# Designing a minibinder against ribonuclease VapC

The target is ribonuclease VapC from Synechococcales: MSGCLLDVNVWVAAAFELHPAHRTAQALLVNGFTTSPALFCHATQQSFLSLVSTPTISRAYGVGVLSNRDALAALAAFQSLPQVEWIDEPLDLEALWWSMAGMKEAAPKRWMDAYLAAFAIRTSTQLVTLDQDFRQFLGAGLDLRLLGVDAS

The starting binder is: MEEQRRRLRAAFDSFPDDSAARRIYRVVLLMQLQLEVAREEGGDDEEAARERARELLDVPREELEAMAERRAAQ

Predicted starting complex, target first:
Amino acid sequence: MSGCLLDVNVWVAAAFELHPAHRTAQALLVNGFTTSPALFCHATQQSFLSLVSTPTISRAYGVGVLSNRDALAALAAFQSLPQVEWIDEPLDLEALWWSMAGMKEAAPKRWMDAYLAAFAIRTSTQLVTLDQDFRQFLGAGLDLRLLGVDAS
Amino acid sequence: MEEQRRRLRAAFDSFPDDSAARRIYRVVLLMQLQLEVAREEGGDDEEAARERARELLDVPREELEAMAERRAAQ
Repeated sequence: MSGCLLDVNVWVAAAFELHPAHRTAQALLVNGFTTSPALFCHATQQSFLSLVSTPTISRAYGVGVLSNRDALAALAAFQSLPQVEWIDEPLDLEALWWSMAGMKEAAPKRWMDAYLAAFAIRTSTQLVTLDQDFRQFLGAGLDLRLLGVDAS
Repeated sequence: MEEQRRRLRAAFDSFPDDSAARRIYRVVLLMQLQLEVAREEGGDDEEAARERARELLDVPREELEAMAERRAAQ
């Protein structure tokens, strides 16, 4: 079954009440996955654990410091939601991933963005993200859902 | 859903009051509350449940927390 691969910035927005996109991420998780799951993969699990255990990030959103154990507990909480599932890395990812990011310039951020885009393309999932830069992969066949920050 | 709610609540109760993990668990418990209430109030009508979920997104946080406390007391 296809589903929605959520970029880590959506999970982080959902975790922190003071995040400017918190309400949008909350709405998505509560009502957005009635027919298909919200997906973690190992890359987004790793990014989630790293980001929420980064003190400058958790302090900026008013939560204090999460230890690595706290980060694991937070991930487990989200994975306990019935609409949240995990998806394994697809075969034949490398060729697409490397073609999308193997440019002449130095662009280290593009490696992870292209990885997730290629992941979504190869698994026929919709990538859900706050990062408008993913538009650059639409020509490669990315099914993209862009979220905005909370509006009043 | 009831089993997952019970596990989430037990984990929440196990954290110290001032821990960062407890704050994130509270966020997830509120999301689970919104999902459960929308499903219960919509009954067998999927469209009614979706409409209620949308309405619950507009409920003030304090009112959602009061709803959670009333349901935990049951």

Every structure and binding outcome here is a prediction, with no affinity measurement behind it.

## The first half of binder helix 2

The first design puts glutamate in place of Ala21 and tyrosine in place of Ile24, both in helix 2, and is predicted to weaken binding. Neither it nor the starting binder can be placed reliably on the target, so contacts offer no explanation. The starting sequence remains the working design.

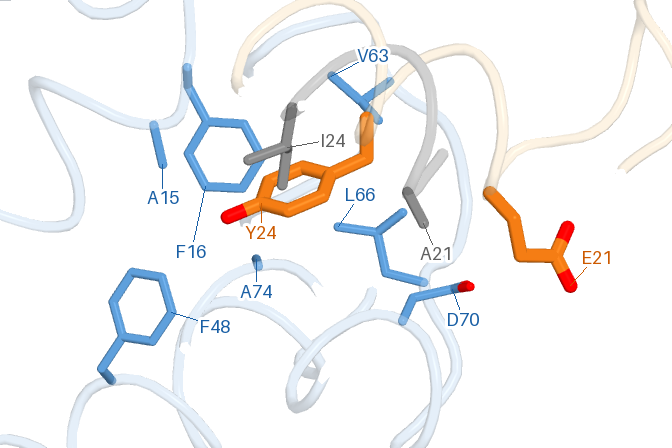
Tyrosine in place of Ile24 and glutamate in place of Ala21 (old side chains gray, new ones orange), with target residues including Phe16, Leu66 and Asp70 in blue. Each close-up shows one of several predicted models, with close polar atoms joined by dashes; the text goes by what most predictions agree on, which may be fewer bonds.

Valine in place of Ala20, in the same helix, is also expected to give a weaker binder. The binding mode is still unresolved, leaving the cause unknown, and Ala20 stays.

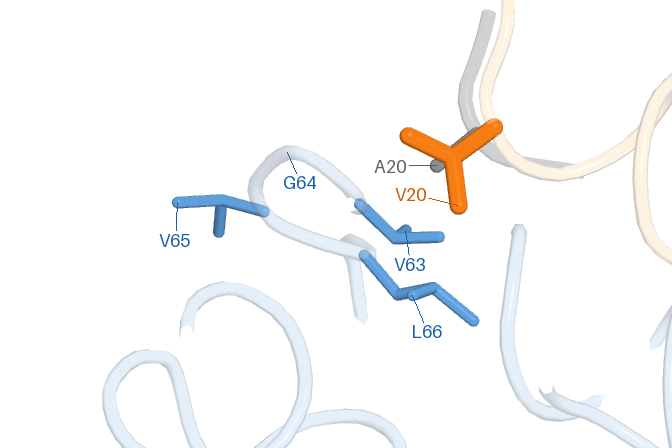
Valine in place of Ala20, with target residues Val63 to Leu66.

Lysine in place of Arg23, a turn further along, is predicted to strengthen binding. The model now settles on a defined complex, with Lys23 against target Val63. Both side chains are positive, so the difference may lie in lysine's smaller tip. This becomes the working design.

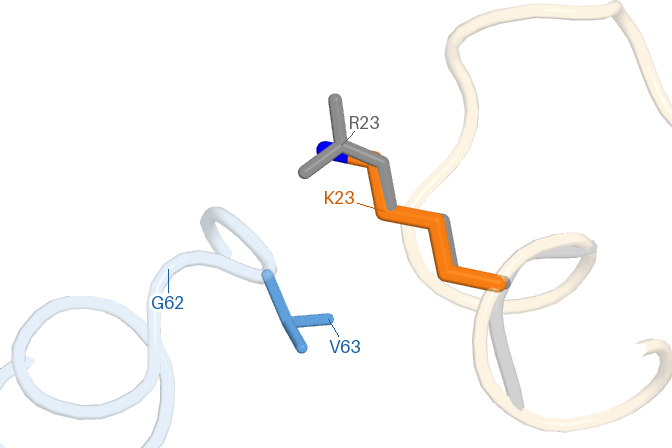
Lysine in place of Arg23, with target Gly62 and Val63.

## Mid-helix 2 and helices 3 and 4

Glutamate in place of Met31, in helix 2, is predicted to be damaging. Methionine lies against target Ala14, Gln26, Leu29 and Val30, whereas the glutamate variant has no reliable placement. This largely nonpolar patch probably cannot compensate a carboxylate for losing its surrounding water. Met31 is kept.

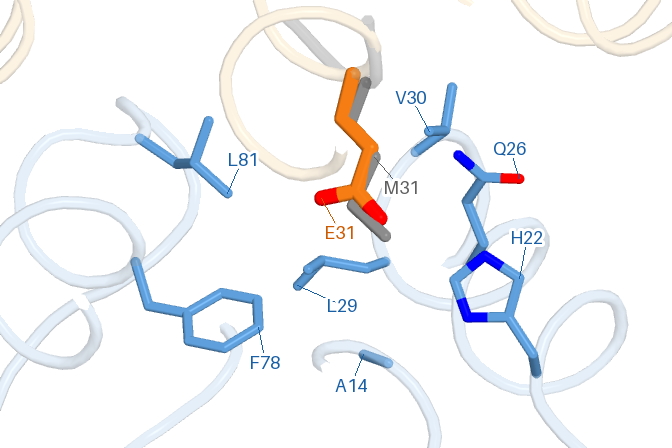
Glutamate in place of Met31, with target Ala14, Gln26, Leu29 and Val30.

With glutamate in place of Arg61, in helix 4, the next design is expected to be a stronger binder. Arginine forms a salt bridge with target Glu17, while glutamate makes no lasting contact, so the contacts do not explain the gain. Glu61 is carried forward.

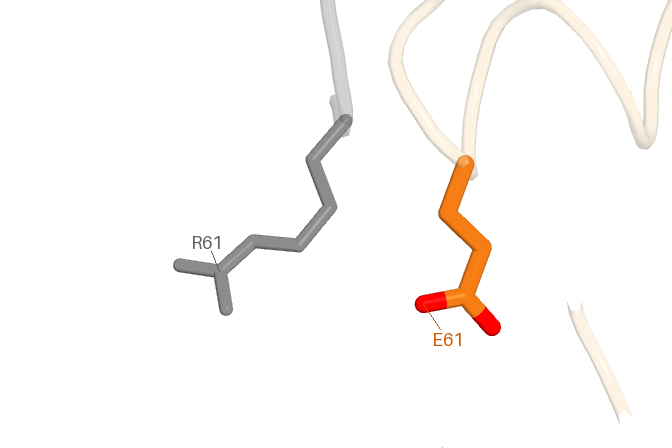
Glutamate in place of Arg61, with the old binder overlaid on the new pose and no target residue near enough to draw.

Valine in place of Arg26 (helix 2) and isoleucine in place of Leu57 (helix 3) are together predicted to weaken binding. Arg26 pairs with target Glu17, and Leu57 rests on target Arg23, Gln26 and Ala27; neither replacement holds a contact. Either the missing charge or the altered branching could be responsible, and both substitutions are dropped.

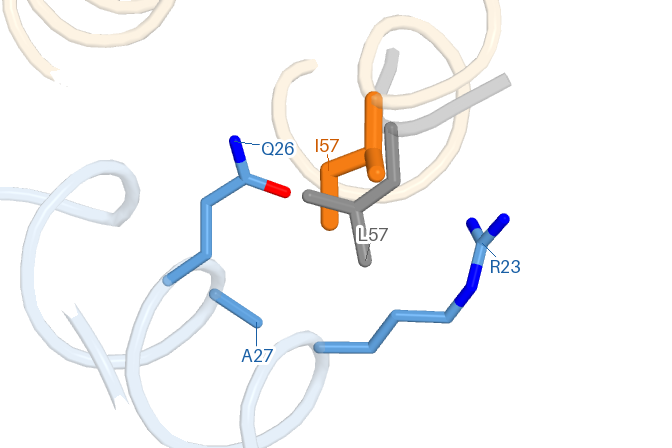
Isoleucine in place of Leu57, with target Arg23, Gln26 and Ala27.

Aspartate in place of Tyr25 plus glutamate in place of Val28, both in helix 2, is predicted to be severely damaging. Tyr25 covers target Ala73 and Ala77 and hydrogen-bonds to the Ala73 backbone, while Val28 fits against target Ala77, Phe78 and Leu81. With the acids, the binder's placement becomes uncertain. Charge on a hydrophobic surface is the likely problem, though the two effects cannot be separated. Neither is kept.

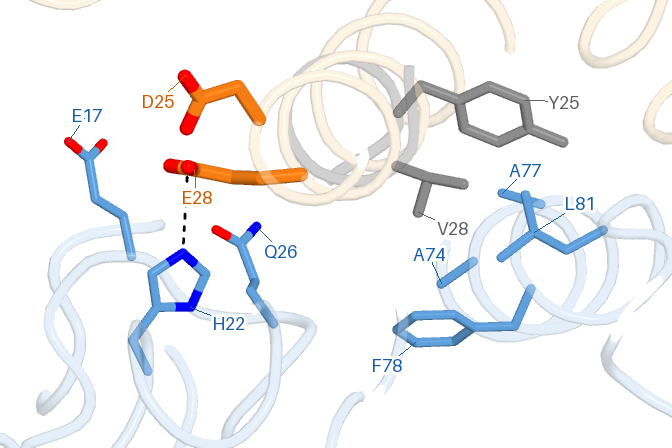
Aspartate in place of Tyr25 and glutamate in place of Val28, with target Ala77, Phe78 and Leu81.

Glutamine in place of Arg50, in helix 3, is predicted to be tolerated, with little change. Arginine only grazes target Asn31, and glutamine brushes target Leu28, Asn31 and Gly32, so the position seems peripheral. Binder Lys23 gains a hydrogen bond to the backbone of target Gly62, but the working design keeps Arg50.

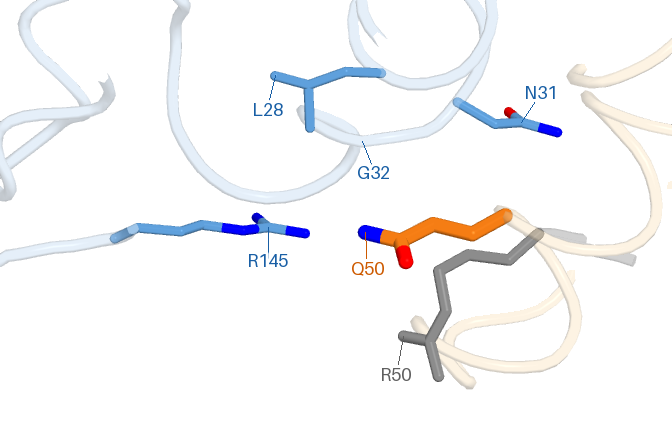
Glutamine in place of Arg50, with target Leu28, Asn31 and Gly32.

Tyrosine in place of Arg26 is expected to make a weaker binder. The salt bridge to target Glu17 disappears, and the ring finds no steady partner. Other contacts shift: binder Ile24 gains target Phe16, for example, while binder Leu57 loses target Arg23 and Gln26. Together with the valine design, this suggests that the positive charge matters, and Arg26 stays.

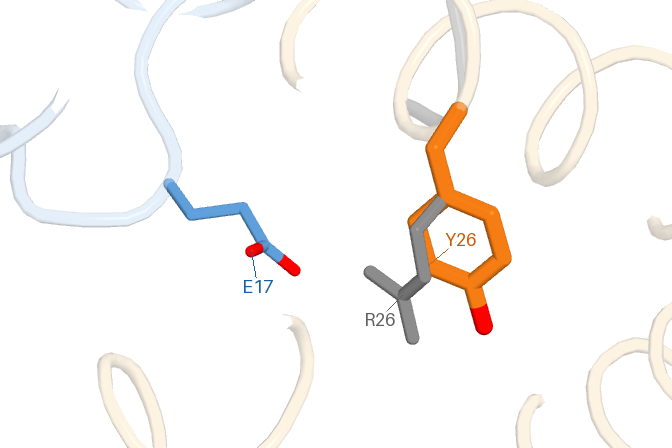
Tyrosine in place of Arg26, with target Glu17.

## Both ends of helix 2, and helix 1

Arginine in place of Lys23, restoring the starting residue, is predicted to weaken binding. Arginine keeps the contact with target Val63 and even adds a hydrogen bond to the target Gly62 backbone. The contacts therefore do not account for the preference, but both directions of the swap favor lysine, which is retained.

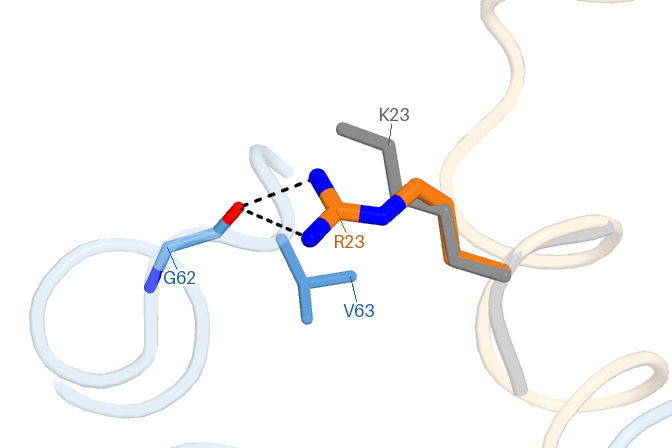
Arginine in place of Lys23, with target Gly62 and Val63.

Leucine in place of Gln34, late in helix 2, is predicted to be damaging. Glutamine hydrogen-bonds to target Gln26 and touches target Val30. Leucine touches both but cannot form the bond, and binder Leu57 loses target Arg23. Leucine's packing may be too little to repay those losses, and it is not adopted.

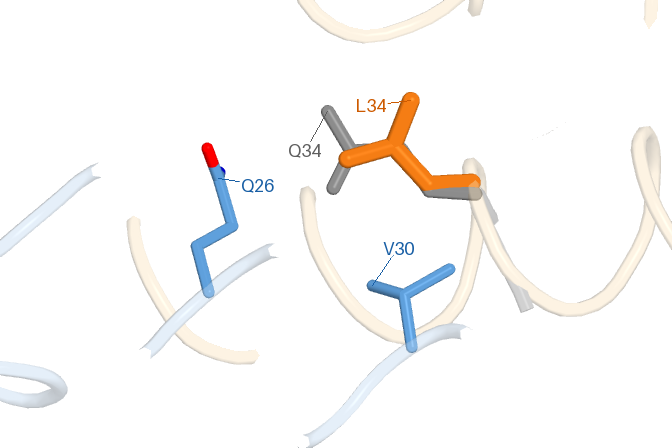
Leucine in place of Gln34, with target Gln26 and Val30.

A design with glutamine in place of Leu8, in helix 1, and methionine in place of Ala21 is expected to be a weaker binder. Position 8 trades nonpolar contact with target Ala77 for a hydrogen bond to target Ser80. Position 21 extends its reach from target Asp70 to Leu66 and Ala73 as well, while binder Phe15 loses its packing against that alanine. Either lost hydrophobic contact or crowding might be the cost, and neither substitution is kept.

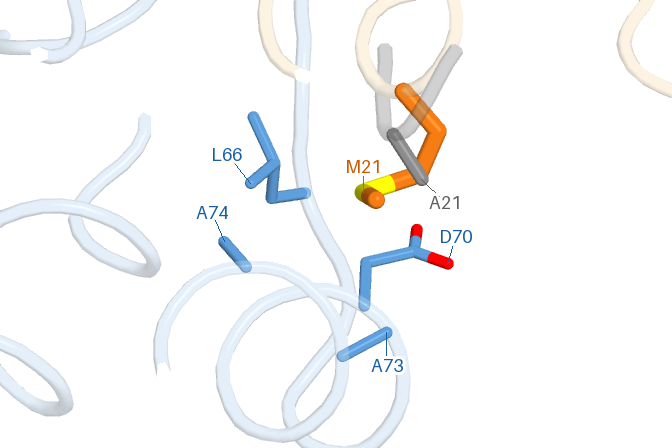
Methionine in place of Ala21, with target Leu66, Asp70, Ala73 and Ala74.

Phenylalanine in place of Tyr25 and isoleucine in place of Leu35, both in helix 2, are jointly predicted to be advantageous. The ring still covers target Ala73 and Ala77, without tyrosine's hydrogen bond, and Ile35 keeps leucine's contacts with target Val30 and Pro82. Among other shifts, binder Ala20 meets target Gly64 and Val65, and binder Lys23 bonds to the target Gly62 backbone. The hydroxyl thus appears dispensable, although neither substitution can be credited alone. Both enter the working design.

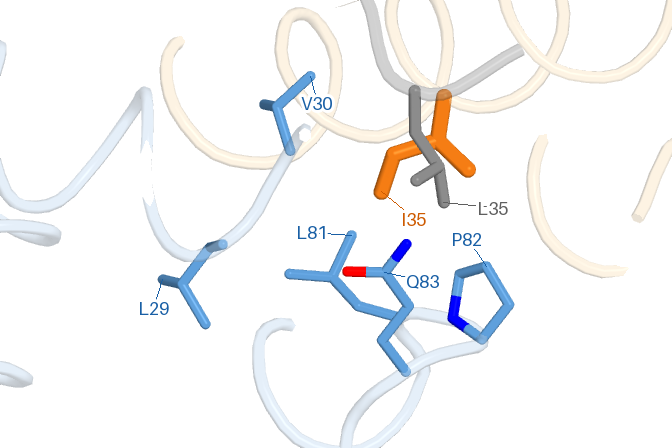
Isoleucine in place of Leu35, with target Val30, Leu81 and Pro82.

## The rim of the interface

Tyrosine in place of Phe15, in the loop before helix 2, is predicted to weaken binding sharply. Either ring only skims target Asp70 and Ala73, and binder Ile35 loses target Pro82. Such small changes do not explain so large an effect. Phe15 stays.

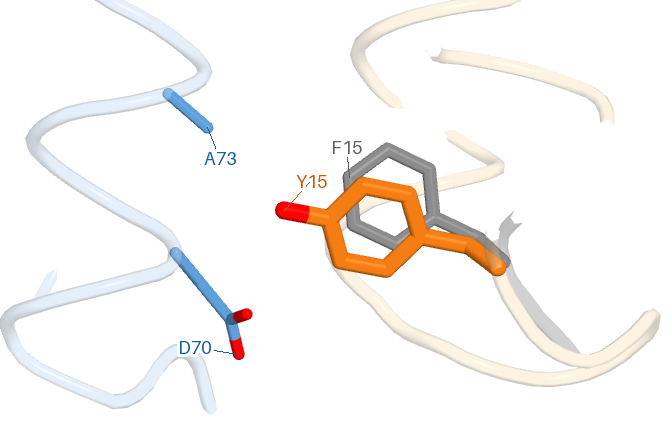
Tyrosine in place of Phe15, with target Asp70 and Ala73.

Arginine in place of Ala49, in helix 3, leaves predicted binding about the same. Alanine has no lasting contact, and arginine just reaches target Asn31 and Thr34, probably remaining mostly in solvent. Contacts gained and lost elsewhere may offset each other. The working design keeps Ala49.

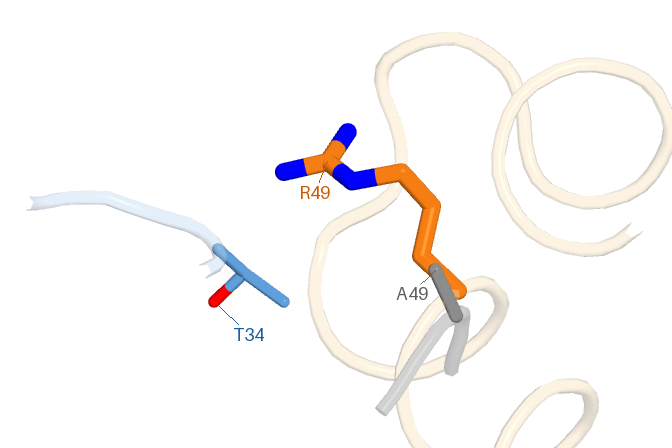
Arginine in place of Ala49, with target Thr34.

## The target-facing side of helix 2 and the N-terminus

Leucine in place of Ala21 combined with methionine in place of Gln34 is predicted to strengthen binding. Leu21 touches target Ala73 and Ala74 in addition to Asp70, while Met34 lies on target Gln26 and Val30 without glutamine's hydrogen bond. Binder Ile24 also shifts from target Leu66 to Ala15 and Val63. Broader nonpolar contact may explain the gain, though the share of each substitution is unknown, and the bond to target Gln26 is evidently not essential. Both are carried forward.

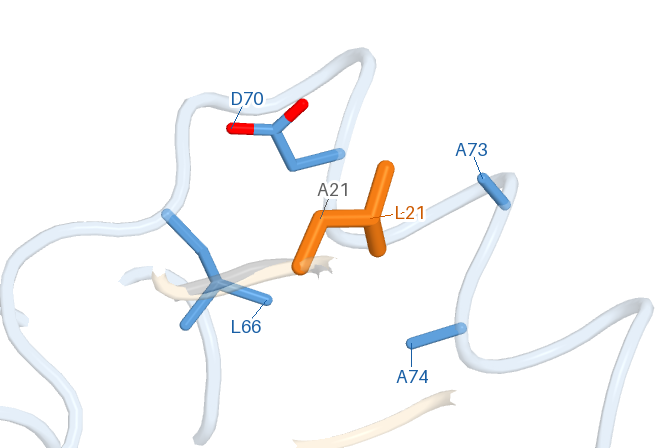
Leucine in place of Ala21, with target Leu66, Asp70, Ala73 and Ala74.

Methionine in place of Val28 is expected to give a much weaker binder. It keeps valine's contacts with target Ala77 and Phe78 but loses Leu81. Binder Leu21 also loses target Ala74, and binder Met31 loses target Phe78. The longer chain plausibly disturbs a snug fit, so hydrophobicity alone seems insufficient here. Val28 is retained.

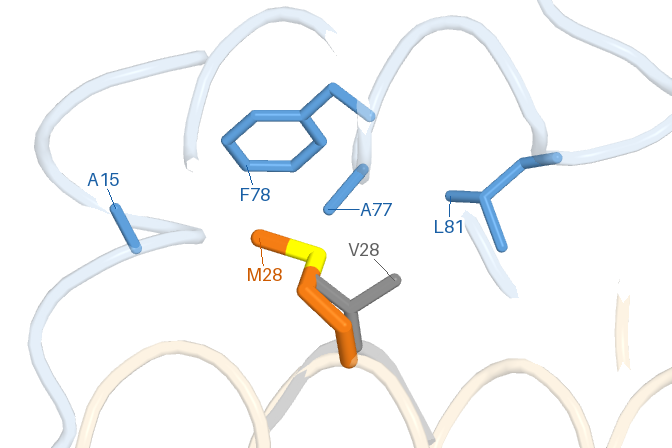
Methionine in place of Val28, with target Ala77, Phe78 and Leu81.

Glutamine in place of Ile24 is predicted to be highly damaging. Isoleucine nestles among target Ala15, Phe16 and Val63, and with glutamine the model no longer finds a dependable complex. A polar amide is probably poorly suited to that hydrophobic cluster, and Ile24 stays.

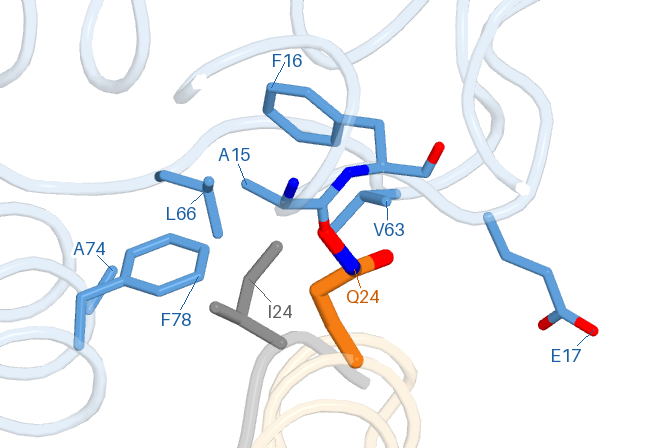
Glutamine in place of Ile24, with target Ala15, Phe16 and Val63.

Histidine in place of Met1, at the N-terminus, is predicted to be tolerated, without clear gain or loss. Methionine's contact with target Pro82 goes unreplaced, and binder Ile24 loses target Val63, suggesting that neither contact is decisive. The working design keeps Met1.

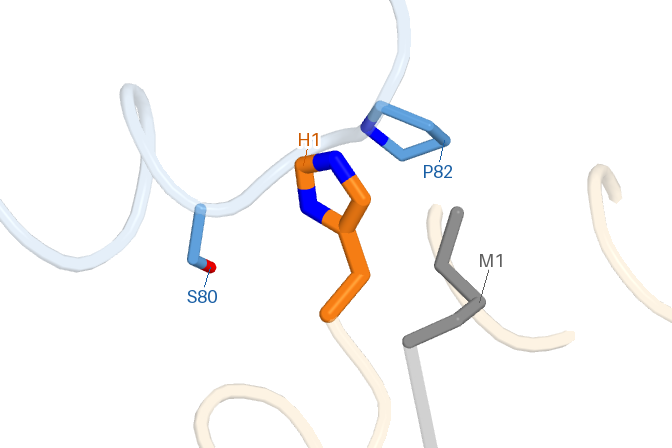
Histidine in place of Met1, with target Ser80 and Pro82.

## The whole interface

The best design carries the new residues Leu21, Lys23, Phe25, Met34, Ile35 and Glu61. Its interface is modelled with confidence, and it is expected to be a far stronger binder than the start.

Its sequence is: MEEQRRRLRAAFDSFPDDSALRKIFRVVLLMQLMIEVAREEGGDDEEAARERARELLDVPEEELEAMAERRAAQ

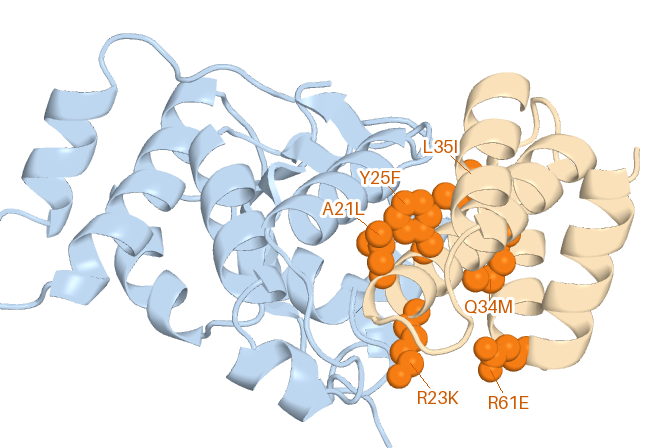
The final complex, with the target pale blue, the binder pale orange and side chains that differ from the start as orange spheres.

The predictions favor a binder whose helix 2 presents a well-fitted nonpolar face. Ile24 meets target Ala15, Phe16 and Val63; compact Val28 meets target Ala77, Phe78 and Leu81; and Met31 spans target Leu29, Val30 and Phe78. Binder Leu21, Phe25, Met34 and Ile35 extend this face, and Leu57 adds packing from helix 3, although the evidence for these comes only from paired substitutions. Beside that face, the predictions favor lysine at position 23, near target Gly62 and Val63, and arginine at position 26, opposite target Glu17.

They argue against charged or polar side chains at binder positions 24, 28 and 31, a longer chain at 28, a neutral residue at 26 and tyrosine at 15. Positions 1, 49 and 50 tolerate the substitutions tried. An added hydrogen bond or salt bridge does not by itself improve predicted binding, so the hydrophobic fit along helix 2 is the first thing to preserve.